This page follows a nanobody (VHH) of 119 residues against the 50S ribosomal protein L22 from a Thermodesulfobacteriota bacterium, a protein that binds ribosomal RNA in the large subunit. The target sequence shown may be a single domain of it.

Target sequence: MAKKNDKPYLLMKAVGALEKHRNLNEKEAFRIATVALQAVGLLRPRTQKLTRWGKILQRRMKISRAKRKRK

Starting nanobody: QVQLAETGGGLVQPGGARTLSCAASESIFGFYAMGWYRQAPGKPRELVAEIYLEDYIKYGDSLKGRFTISRDNAANTVNLQMNNLAPEDTALYYCNAEAFRDDGFKSYWGQGTQVTVSS

A model of the two together, with the target as the first chain:
């Protein structure tokens, strides 16, 4: 899975959660997470690229993570 | 808040059939996964069936070929068709749905519907 570093943080969080909560291998988790995020408008159709909404949400998630670490 | 409502439980004779339905307070296509779990007294909750977006389906190992999960778009439900029921299928059946939300994944559970198989 040499391509993990090219994926948005938002997508990688979704993939990790699917692997943890469902009996899915990594390939299945990537497929399903991609479709799920596309369906809710966070990834562009037929790609793994963030929409405007996806970029906004990802930025908010990273800011919250950084604040938690400093505490 | 997402709400899931199970219907279709009750008393069934051995060899009988029953359909469980799970209605959601939002479109079922807003969930990347929906499915059914069951729990008999004194036993851990176990997977019965789950359906993912683009109709990828997984079944629990002990249920081979007797149960079928599907979506009903018109009713906005996910249904579990159960055939050839046996006393071992007696359990509380829970609907589960998962979606991605602002702060990560959210898992939602219904209250459960009892299926009792006895002669």
């Amino acid at each position: 899975m040499a391509k993990k570093n090219d994926k948005p943080y938002l997508l990688m969080k979704a993939v990790g959660a699917l692997e943890k909560h469902r009996n899915l291998n990594e390939k299945e988790a990537f497929r399903i997470a991609t479709v799920a995020l596309q369906a809710v408008g966070l990834l562009r159709p037929r790609t793994q690229k963030l929409t405007r909404w996806g970029k906004i949400l990802q930025r908010r998630m990273k800011i919250s993570r950084a604040k938690r670490k400093r505490k | 808040q997402v709400q899931l409502a199970e219907t279709g439980g009750g008393l069934v004779q051995p060899g009988g059939a029953r359909t469980l339905s799970c209605a959601a307070s939002e479109s079922i296509f807003g969930f990347y996964a929906m499915g059914w779990y069951r729990q008999a007294p004194g036993k851990p909750r176990e997977l019965v069936a789950e359906i993912y977006l683009e109709d990828y389906i997984k079944y629990g190992d002990s249920l081979k070929g007797r149960f079928t999960i599907s979506r009903d778009n018109a009713a906005n439900t996910v249904n579990l068709q159960m055939n050839n029921l046996a006393p071992e299928d007696t359990a509380l059946y829970y609907c589960n749905a998962e979606a991605f939300r602002d702060d990560g994944f959210k898992s939602y559970w219904g209250q459960g519907t009892q299926v009792t198989v006895s002669s």

Every structure and outcome below comes from computation, not measurement, so real experiments could show different effects on binding.

Residues are numbered sequentially along each chain, not by an antibody scheme. The nanobody sat mostly on helices of the target, with L24 and L42 contributed by loops. Two kinds of surface met it there. One was greasy, built from target residues such as A14, A17, L18, A36, L37 and L42. The other was charged, centred on target R22, with E28 nearby in the interface.

All three CDRs took part. In CDR1, Y32 lay against target L18 and A36. In CDR2, E50 formed a salt bridge with target R22, Y52 rested on R22, L24 and I32, L53 met A36, and E54 met V35. Y56 hydrogen-bonded to target E28 and touched I32, while K58 paired with E28 and hydrogen-bonded to the backbone of N23. In CDR3, N96 hydrogen-bonded to target R22 and E98 formed a salt bridge with it. F100 covered A14, L37 and L42, and F105 covered K13, A14 and A17. Framework residue Y37 added a hydrogen bond to R22.

Each trial below was compared with the parent sequence, meaning the best design at that point.

## Trial 1: Y32H

The mutation Y32H, in CDR1, was favored by the calculation, and it was carried forward into the parent sequence. Y32 had rested on target L18 and A36. The smaller, more polar H32 kept the contact with A36 but gave up the one with L18. Fewer contacts would not by themselves suggest a gain, so the listed contacts leave this result unexplained. They do suggest that a large tyrosine was not essential at this edge of the greasy surface.

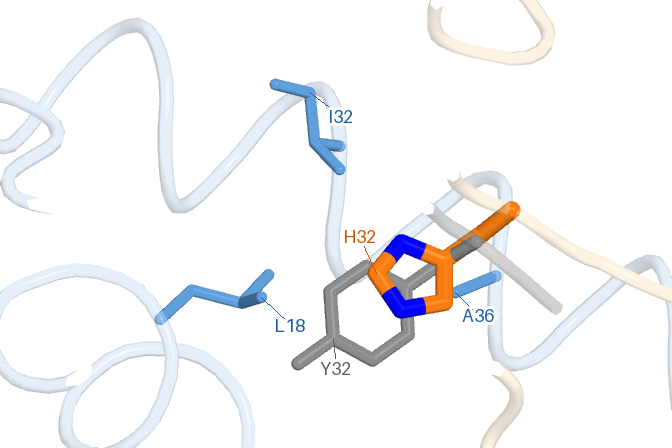
Close-up of Y32H, with the old side chain in gray, the new one in orange and target residues L18, I32 and A36 in blue. Only one of the repeated predictions is pictured each time, with dashes for its possible hydrogen bonds; the text follows the consensus of the predictions, so the two can differ.

## Trial 2: Y52D

Y52D, in CDR2, was strongly disfavored by the calculation, and the parent sequence stayed as it was. Y52 had been lying against target I32, a nonpolar side chain. For D52 the model did not settle on a reliable placement, so no replacement contacts can be read. A likely reason is that a small, negatively charged side chain is a poor substitute for an aromatic ring beside isoleucine.

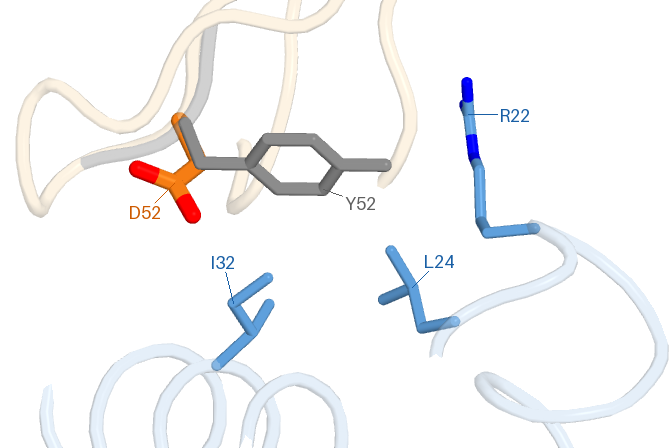
Close-up of Y52D laid onto the earlier design's pose, with target residues R22, L24 and I32.

## Trial 3: Y52I

The same CDR2 position was tested with a nonpolar replacement, Y52I. Predicted affinity was far lower, and the mutation was not kept. Again the parent's Y52 touched target I32, and again the variant gave no dependable pose. Isoleucine is greasy enough to suit I32, so hydrophobic character alone was apparently insufficient. Together with Y52D, this hints that the size or aromatic ring of tyrosine mattered here.

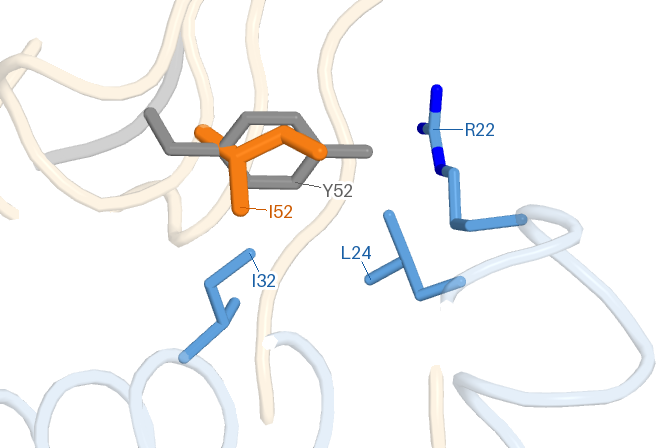
Close-up of Y52I laid onto the earlier design's pose, with target residues R22, L24 and I32.

## Trial 4: F105D

F105D, near the end of CDR3, was predicted to weaken binding severely, so F105 remained. In the parent sequence, F105 sat among target A14, A17 and L18, an entirely nonpolar group. The aspartate variant produced no trustworthy arrangement at the interface. The probable problem was placing a negative charge where the target offered only greasy side chains.

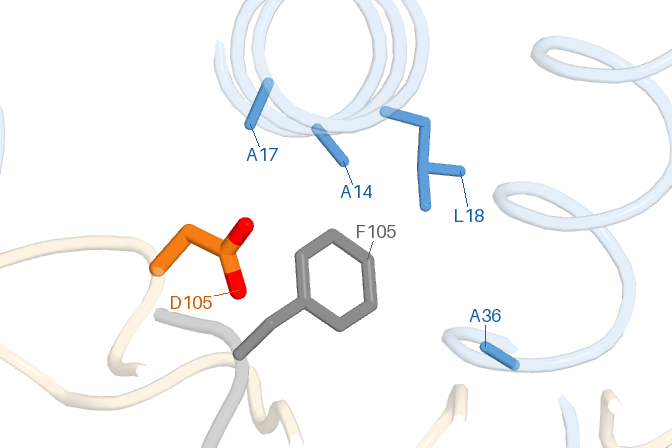
Close-up of F105D, with target residues A14, A17, L18 and A36.

## Trial 5: F100Y

F100Y, in the middle of CDR3, outperformed the parent sequence in silico and was carried forward. Both the old phenylalanine and the new tyrosine lay against target L10, L37 and L42. The swap therefore kept the aromatic ring and its greasy neighbours while adding a hydroxyl group. That polar group may have been useful at this spot, but no new contact was recorded to show how.

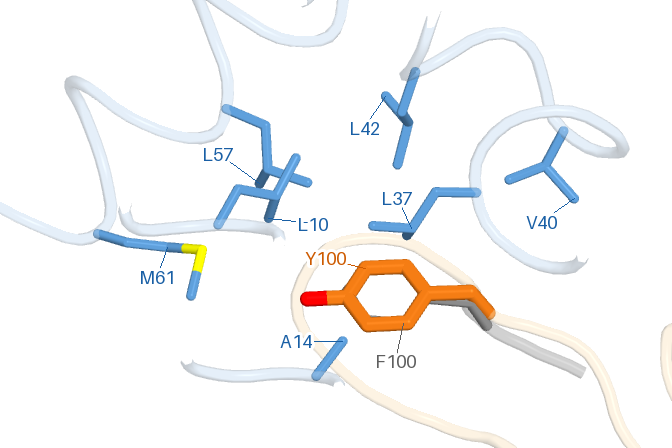
Close-up of F100Y, with target residues L10, A14, L37, V40, L42, L57 and M61.

## Trial 6: A33L + Y56R

This trial combined two mutations, A33L in CDR1 and Y56R in CDR2. The pair was expected to enhance affinity, and both mutations joined the parent sequence. At position 33, alanine had only grazed target R22, and leucine did little more. At position 56, the change was clearer: tyrosine had hydrogen-bonded to target E28 and touched E28 and I32, whereas R56 formed a salt bridge with E28. R56 also came close to target R31, which carries the same positive charge.

The attraction to E28 could have helped, with the nearness of R31 as a possible cost. Since the mutations were never tested apart, neither can be given the credit.

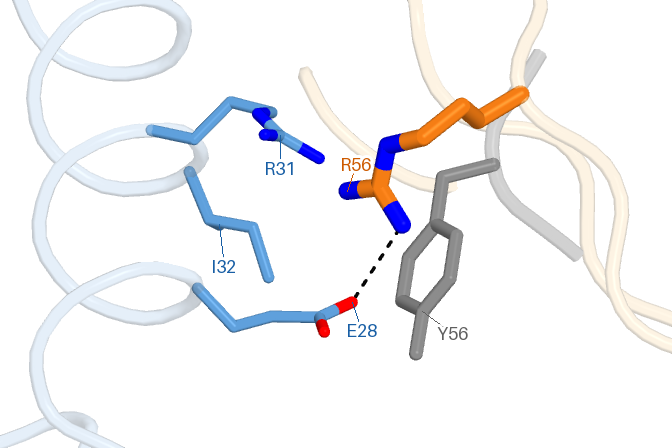
Close-up of the Y56R part of the pair, with target residues E28, R31 and I32.

## Trial 7: L33E

L33E returned to the CDR1 position just changed. It underperformed the parent sequence in silico by a wide margin, and L33 was retained. L33 had made only marginal contact with target R22. An acidic residue might look attractive beside an arginine, yet the model found no reliable placement for E33. A nearby opposite charge was evidently not enough to make glutamate acceptable here; the contacts do not say why.

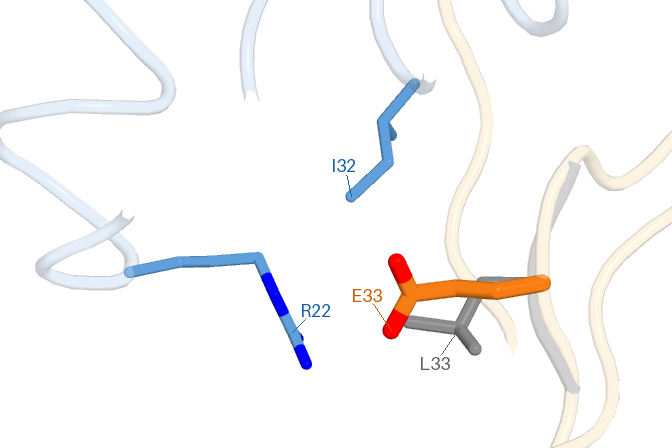
Close-up of L33E laid onto the earlier design's pose, with target residues R22 and I32.

## Trial 8: F105T

With F105T, the CDR3 position facing the alanine-rich surface was tested again. The mutation was heavily disfavored by the calculation and was dropped. F105 now covered target A14, A17, L18 and A36. Threonine is uncharged, but it is much smaller than phenylalanine and partly polar, and the variant gave no dependable pose. The loss of greasy bulk is a plausible reason.

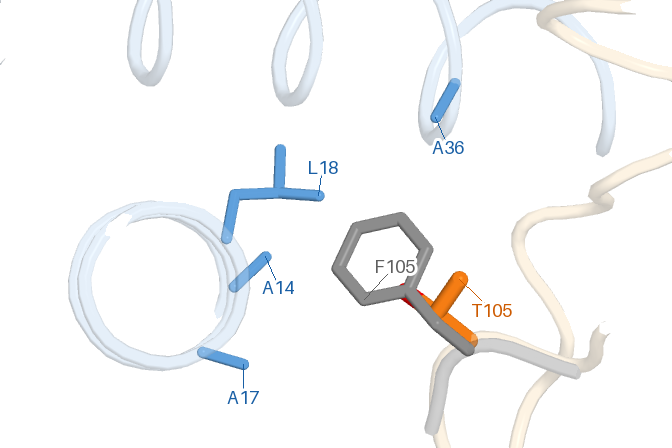
Close-up of F105T laid onto the earlier design's pose, with target residues A14, A17, L18 and A36.

## Trial 9: F105L

F105L made a milder change at the same place, replacing one nonpolar side chain with another. Even so, it was predicted to weaken binding greatly, and the parent sequence was unchanged. The phenylalanine had been covering target A14, A17, L18 and A36; with leucine, the modelled interface could not be placed reliably. Taken with the aspartate and threonine variants, this suggests that the position needed the aromatic ring, or the bulk that comes with it, and not merely a hydrophobic residue.

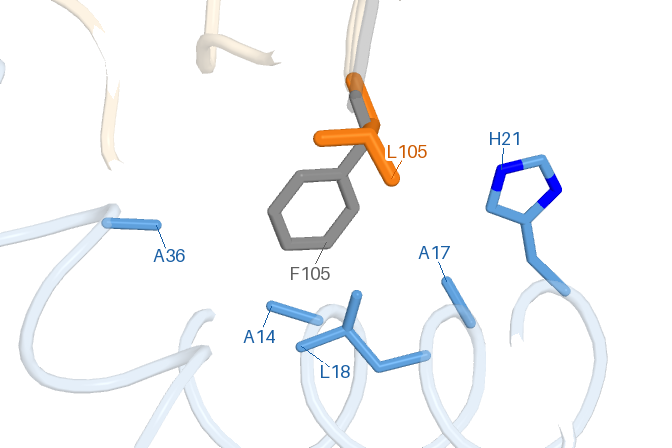
Close-up of F105L laid onto the earlier design's pose, with target residues A14, A17, L18, H21 and A36.

## Trial 10: E98M

E98M, in CDR3, came out with lower predicted affinity than the parent sequence, and E98 stayed. The glutamate had formed a salt bridge with target R22. Methionine cannot do that, and M98 instead lay against target L18 and H21. The nanobody also shifted on the target, and K58 gained a salt bridge with E28 and a hydrogen bond to the backbone of N23.

These gains did not make up the difference in the calculation. Loss of the charge pairing with R22 is a reasonable explanation, although the shift in pose prevents a clean test of that one contact.

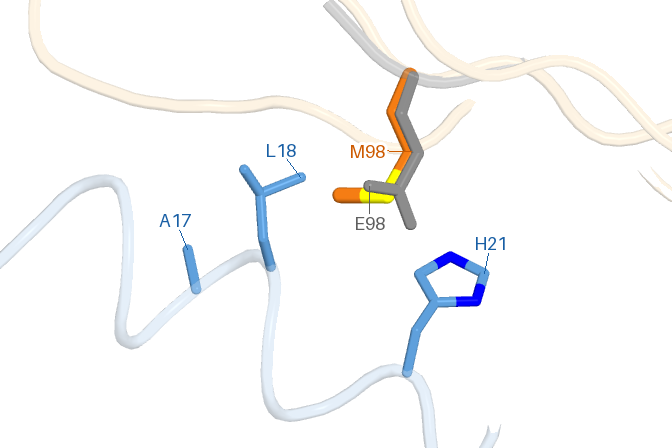
Close-up of E98M, with the old binder laid onto the new pose and target residues A17, L18 and H21.

## Trial 11: Y100M

Y100M replaced the CDR3 tyrosine with a flexible nonpolar side chain. The calculation disfavored it strongly, and Y100 was kept. Y100 had been resting on target L10, L37 and L42. Methionine could in principle suit those leucines, but no reliable pose emerged. Losing the aromatic ring, the hydroxyl or both may have been responsible.

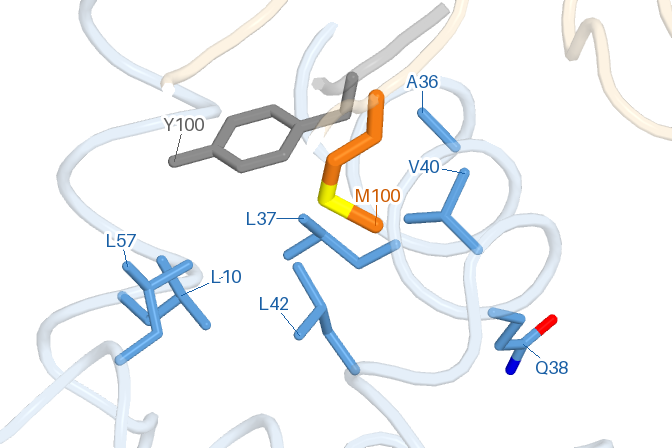
Close-up of Y100M laid onto the earlier design's pose, with target residues L10, A36, L37, Q38, V40, L42 and L57.

## Trial 12: A99I

A99I, beside that tyrosine in CDR3, was predicted to strengthen binding and entered the parent sequence. A99 had made no steady contact with the target. The larger I99 reached target V40, pairing two nonpolar side chains. Elsewhere, L33 now lay against target R22 and Y100 added A14 to its contacts. The likeliest reason for the gain is extra greasy contact where alanine had been too small to provide it.

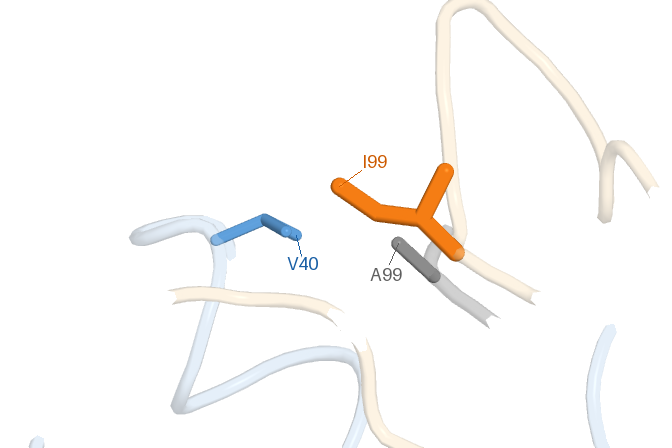
Close-up of A99I, with target residue V40.

## Trial 13: L33Y

L33Y, in CDR1, left predicted affinity essentially unchanged, and the parent sequence kept its leucine. Both L33 and Y33 rested on target R22. With tyrosine, however, the salt bridge between the nanobody's E50 and R22 disappeared. The larger aromatic side chain was therefore tolerated in the calculation, with no net benefit. Any advantage it brought may have been offset by the lost charge pairing.

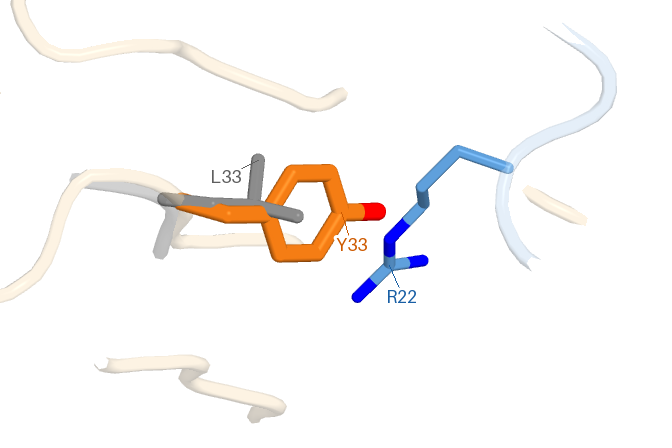
Close-up of L33Y, with target residue R22.

## Trial 14: D102E

D102E lengthened an acidic side chain in CDR3 without changing its charge. It was expected to reduce affinity, so D102 remained. Both the aspartate and the glutamate made only slight contact with target L57. Nothing in that comparison accounts for the drop. It shows only that keeping the negative charge was not sufficient; the shorter acid was preferred for reasons the contacts leave open.

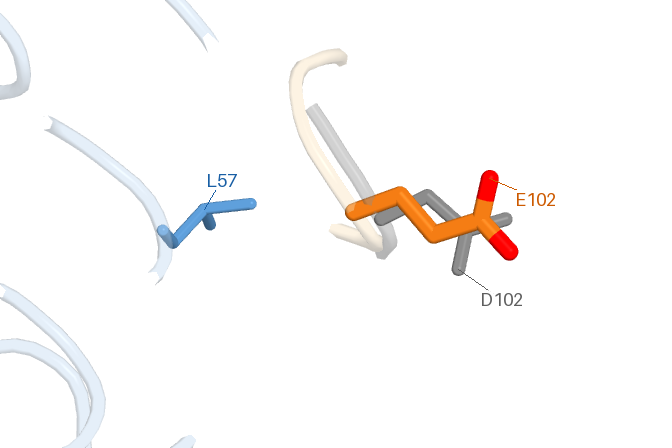
Close-up of D102E, with target residue L57.

## Trial 15: L53M

L53M, in CDR2, was disfavored by the calculation, and the mutation was not adopted. L53 had been sitting against target V35. The equally nonpolar but more flexible M53 touched A39 instead. The change in partner, from valine to the smaller alanine, may have cost some greasy contact. The two side chains are similar enough in character that polarity is unlikely to be the issue.

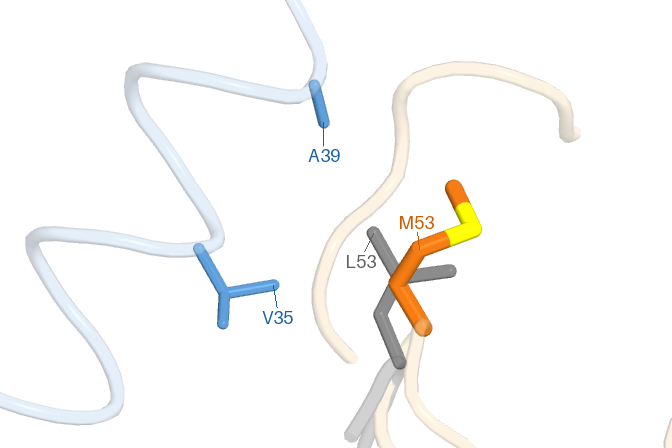
Close-up of L53M, with target residues V35 and A39.

## Trial 16: D102F

D102F put a large aromatic residue at the CDR3 position occupied by aspartate. Predicted affinity was much lower, and D102 was kept once more. The aspartate had merely grazed target L57, whereas F102 lay firmly against both L57 and M61. On contacts alone this would look like an improvement, so they do not explain the result. The lesson is that new greasy contact does not guarantee a better predicted binder.

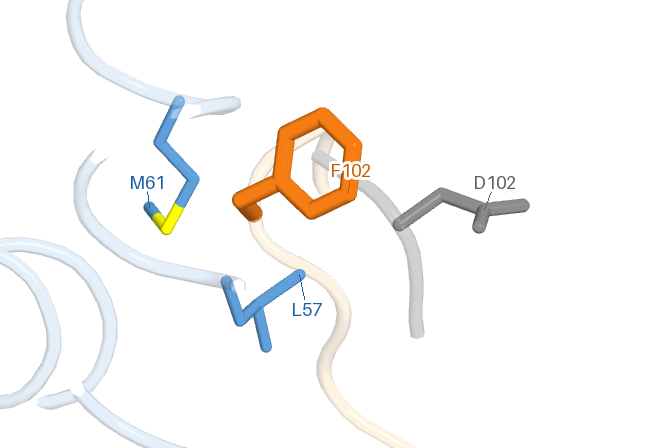
Close-up of D102F, with the old binder laid onto the new pose and target residues L57 and M61.

## Trial 17: Y52N

Y52N brought a small polar side chain to the CDR2 tyrosine position. It was predicted to weaken binding, and Y52 stayed in the parent sequence. Y52's contact with target I32 was lost, leaving N52 with only a slight touch on R31. The contact between the nanobody's L33 and target R22 went too. Asparagine probably lacked the size and nonpolar surface to replace tyrosine against I32, in line with the earlier failure of aspartate.

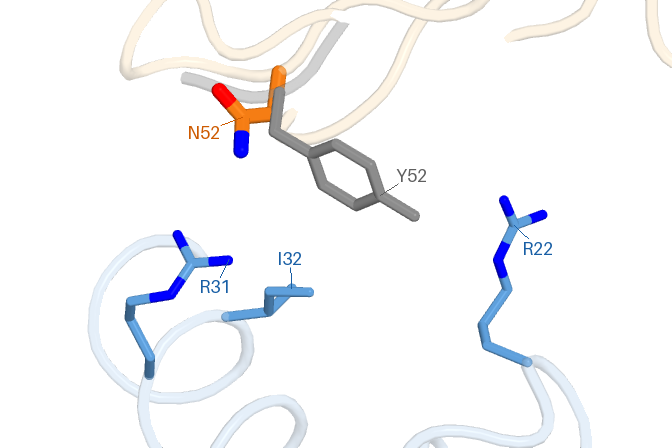
Close-up of Y52N, with target residues R22, R31 and I32.

## Trial 18: Y100I

Y100I, in CDR3, underperformed badly in silico, and the mutation was discarded. Y100 had covered target L10, A14, L37 and L42. I100 kept L10 but otherwise met L57 and M61, as the whole nanobody moved to a different pose. D102 gained contact with R60, while I99 lost V40, D103 lost M61 and F105 lost L18.

Isoleucine is nonpolar but not aromatic, which may be why it could not hold the parent's arrangement. The broad shift means the result cannot be pinned on any single lost contact.

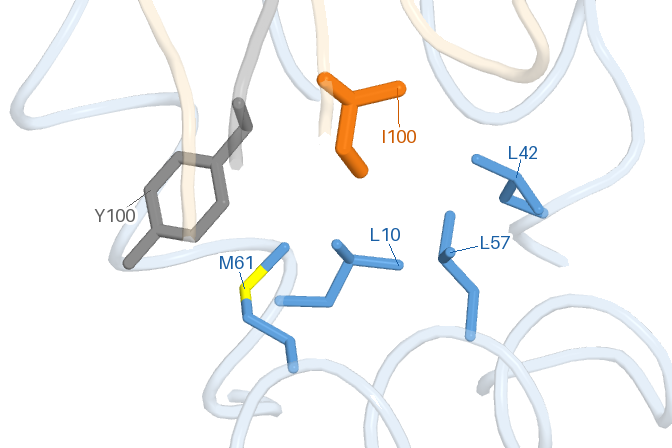
Close-up of Y100I, with the old binder laid onto the new pose and target residues L10, L42, L57 and M61.

## Trial 19: Y100F

Y100F removed only the hydroxyl group from the CDR3 tyrosine. Predicted affinity was lower, and Y100 was retained. F100 preserved every listed contact of the parent residue: target L10, A14, L37 and L42. The difference therefore seems to lie with the hydroxyl, in agreement with the opposite swap, F100Y, which had been favored earlier. How that group helped remains unclear from the contacts.

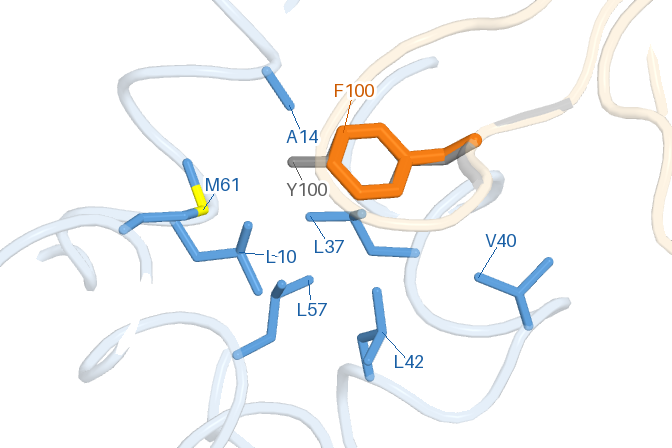
Close-up of Y100F, with target residues L10, A14, L37, V40, L42, L57 and M61.

## The best design

The best design overall was the parent sequence left standing after the last trial. It carried Y32H + A33L + Y56R + A99I + F100Y, and its predicted affinity was far higher than that of the starting nanobody. Its interface was modelled with confidence.

Final nanobody: QVQLAETGGGLVQPGGARTLSCAASESIFGFHLMGWYRQAPGKPRELVAEIYLEDRIKYGDSLKGRFTISRDNAANTVNLQMNNLAPEDTALYYCNAEIYRDDGFKSYWGQGTQVTVSS

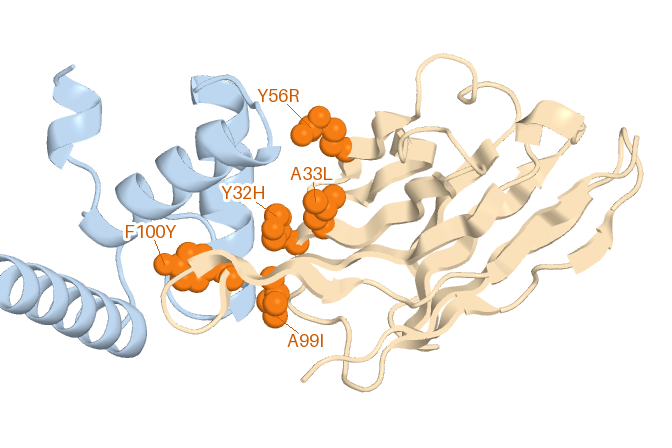
The whole final complex, with the target in pale blue, the nanobody in pale orange and the side chains that differ from the start shown as orange spheres.

## What this target wants from a binder

The predictions favor a binder that covers the greasy helical surface with well-placed aromatic residues and meets target R22 with acid. F105 was the clearest anchor, lying over A14, A17, L18 and A36. Aspartate, threonine and leucine all failed badly there, so a phenylalanine is the safest choice. At position 100, against L10, A14, L37 and L42, tyrosine was preferred to phenylalanine, and both methionine and isoleucine fared far worse. An aromatic ring with a hydroxyl is favored.

Tyrosine is also favored at position 52, beside I32; aspartate, isoleucine and asparagine were all worse. L53 suited V35 better than methionine did, and isoleucine at 99 made useful contact with V40.

For R22, the predictions favor keeping E98, although the only replacement tried also shifted the pose. E50 pairs with R22 as well, but the neutral result of L33Y leaves the value of that salt bridge uncertain. Position 33 accepts leucine or tyrosine, but not glutamate. R56 can pair with target E28, yet it sits near the like-charged R31 and was tested only together with A33L, so its own worth is unknown. In the final model only the closeness to R31 remained among its listed contacts.

The main things to avoid are charge or small polar groups against the greasy surface, and the assumption that any hydrophobic residue can replace an aromatic one. Extra contact is no guarantee either: at position 102, aspartate was preferred to both glutamate and the better-packed phenylalanine.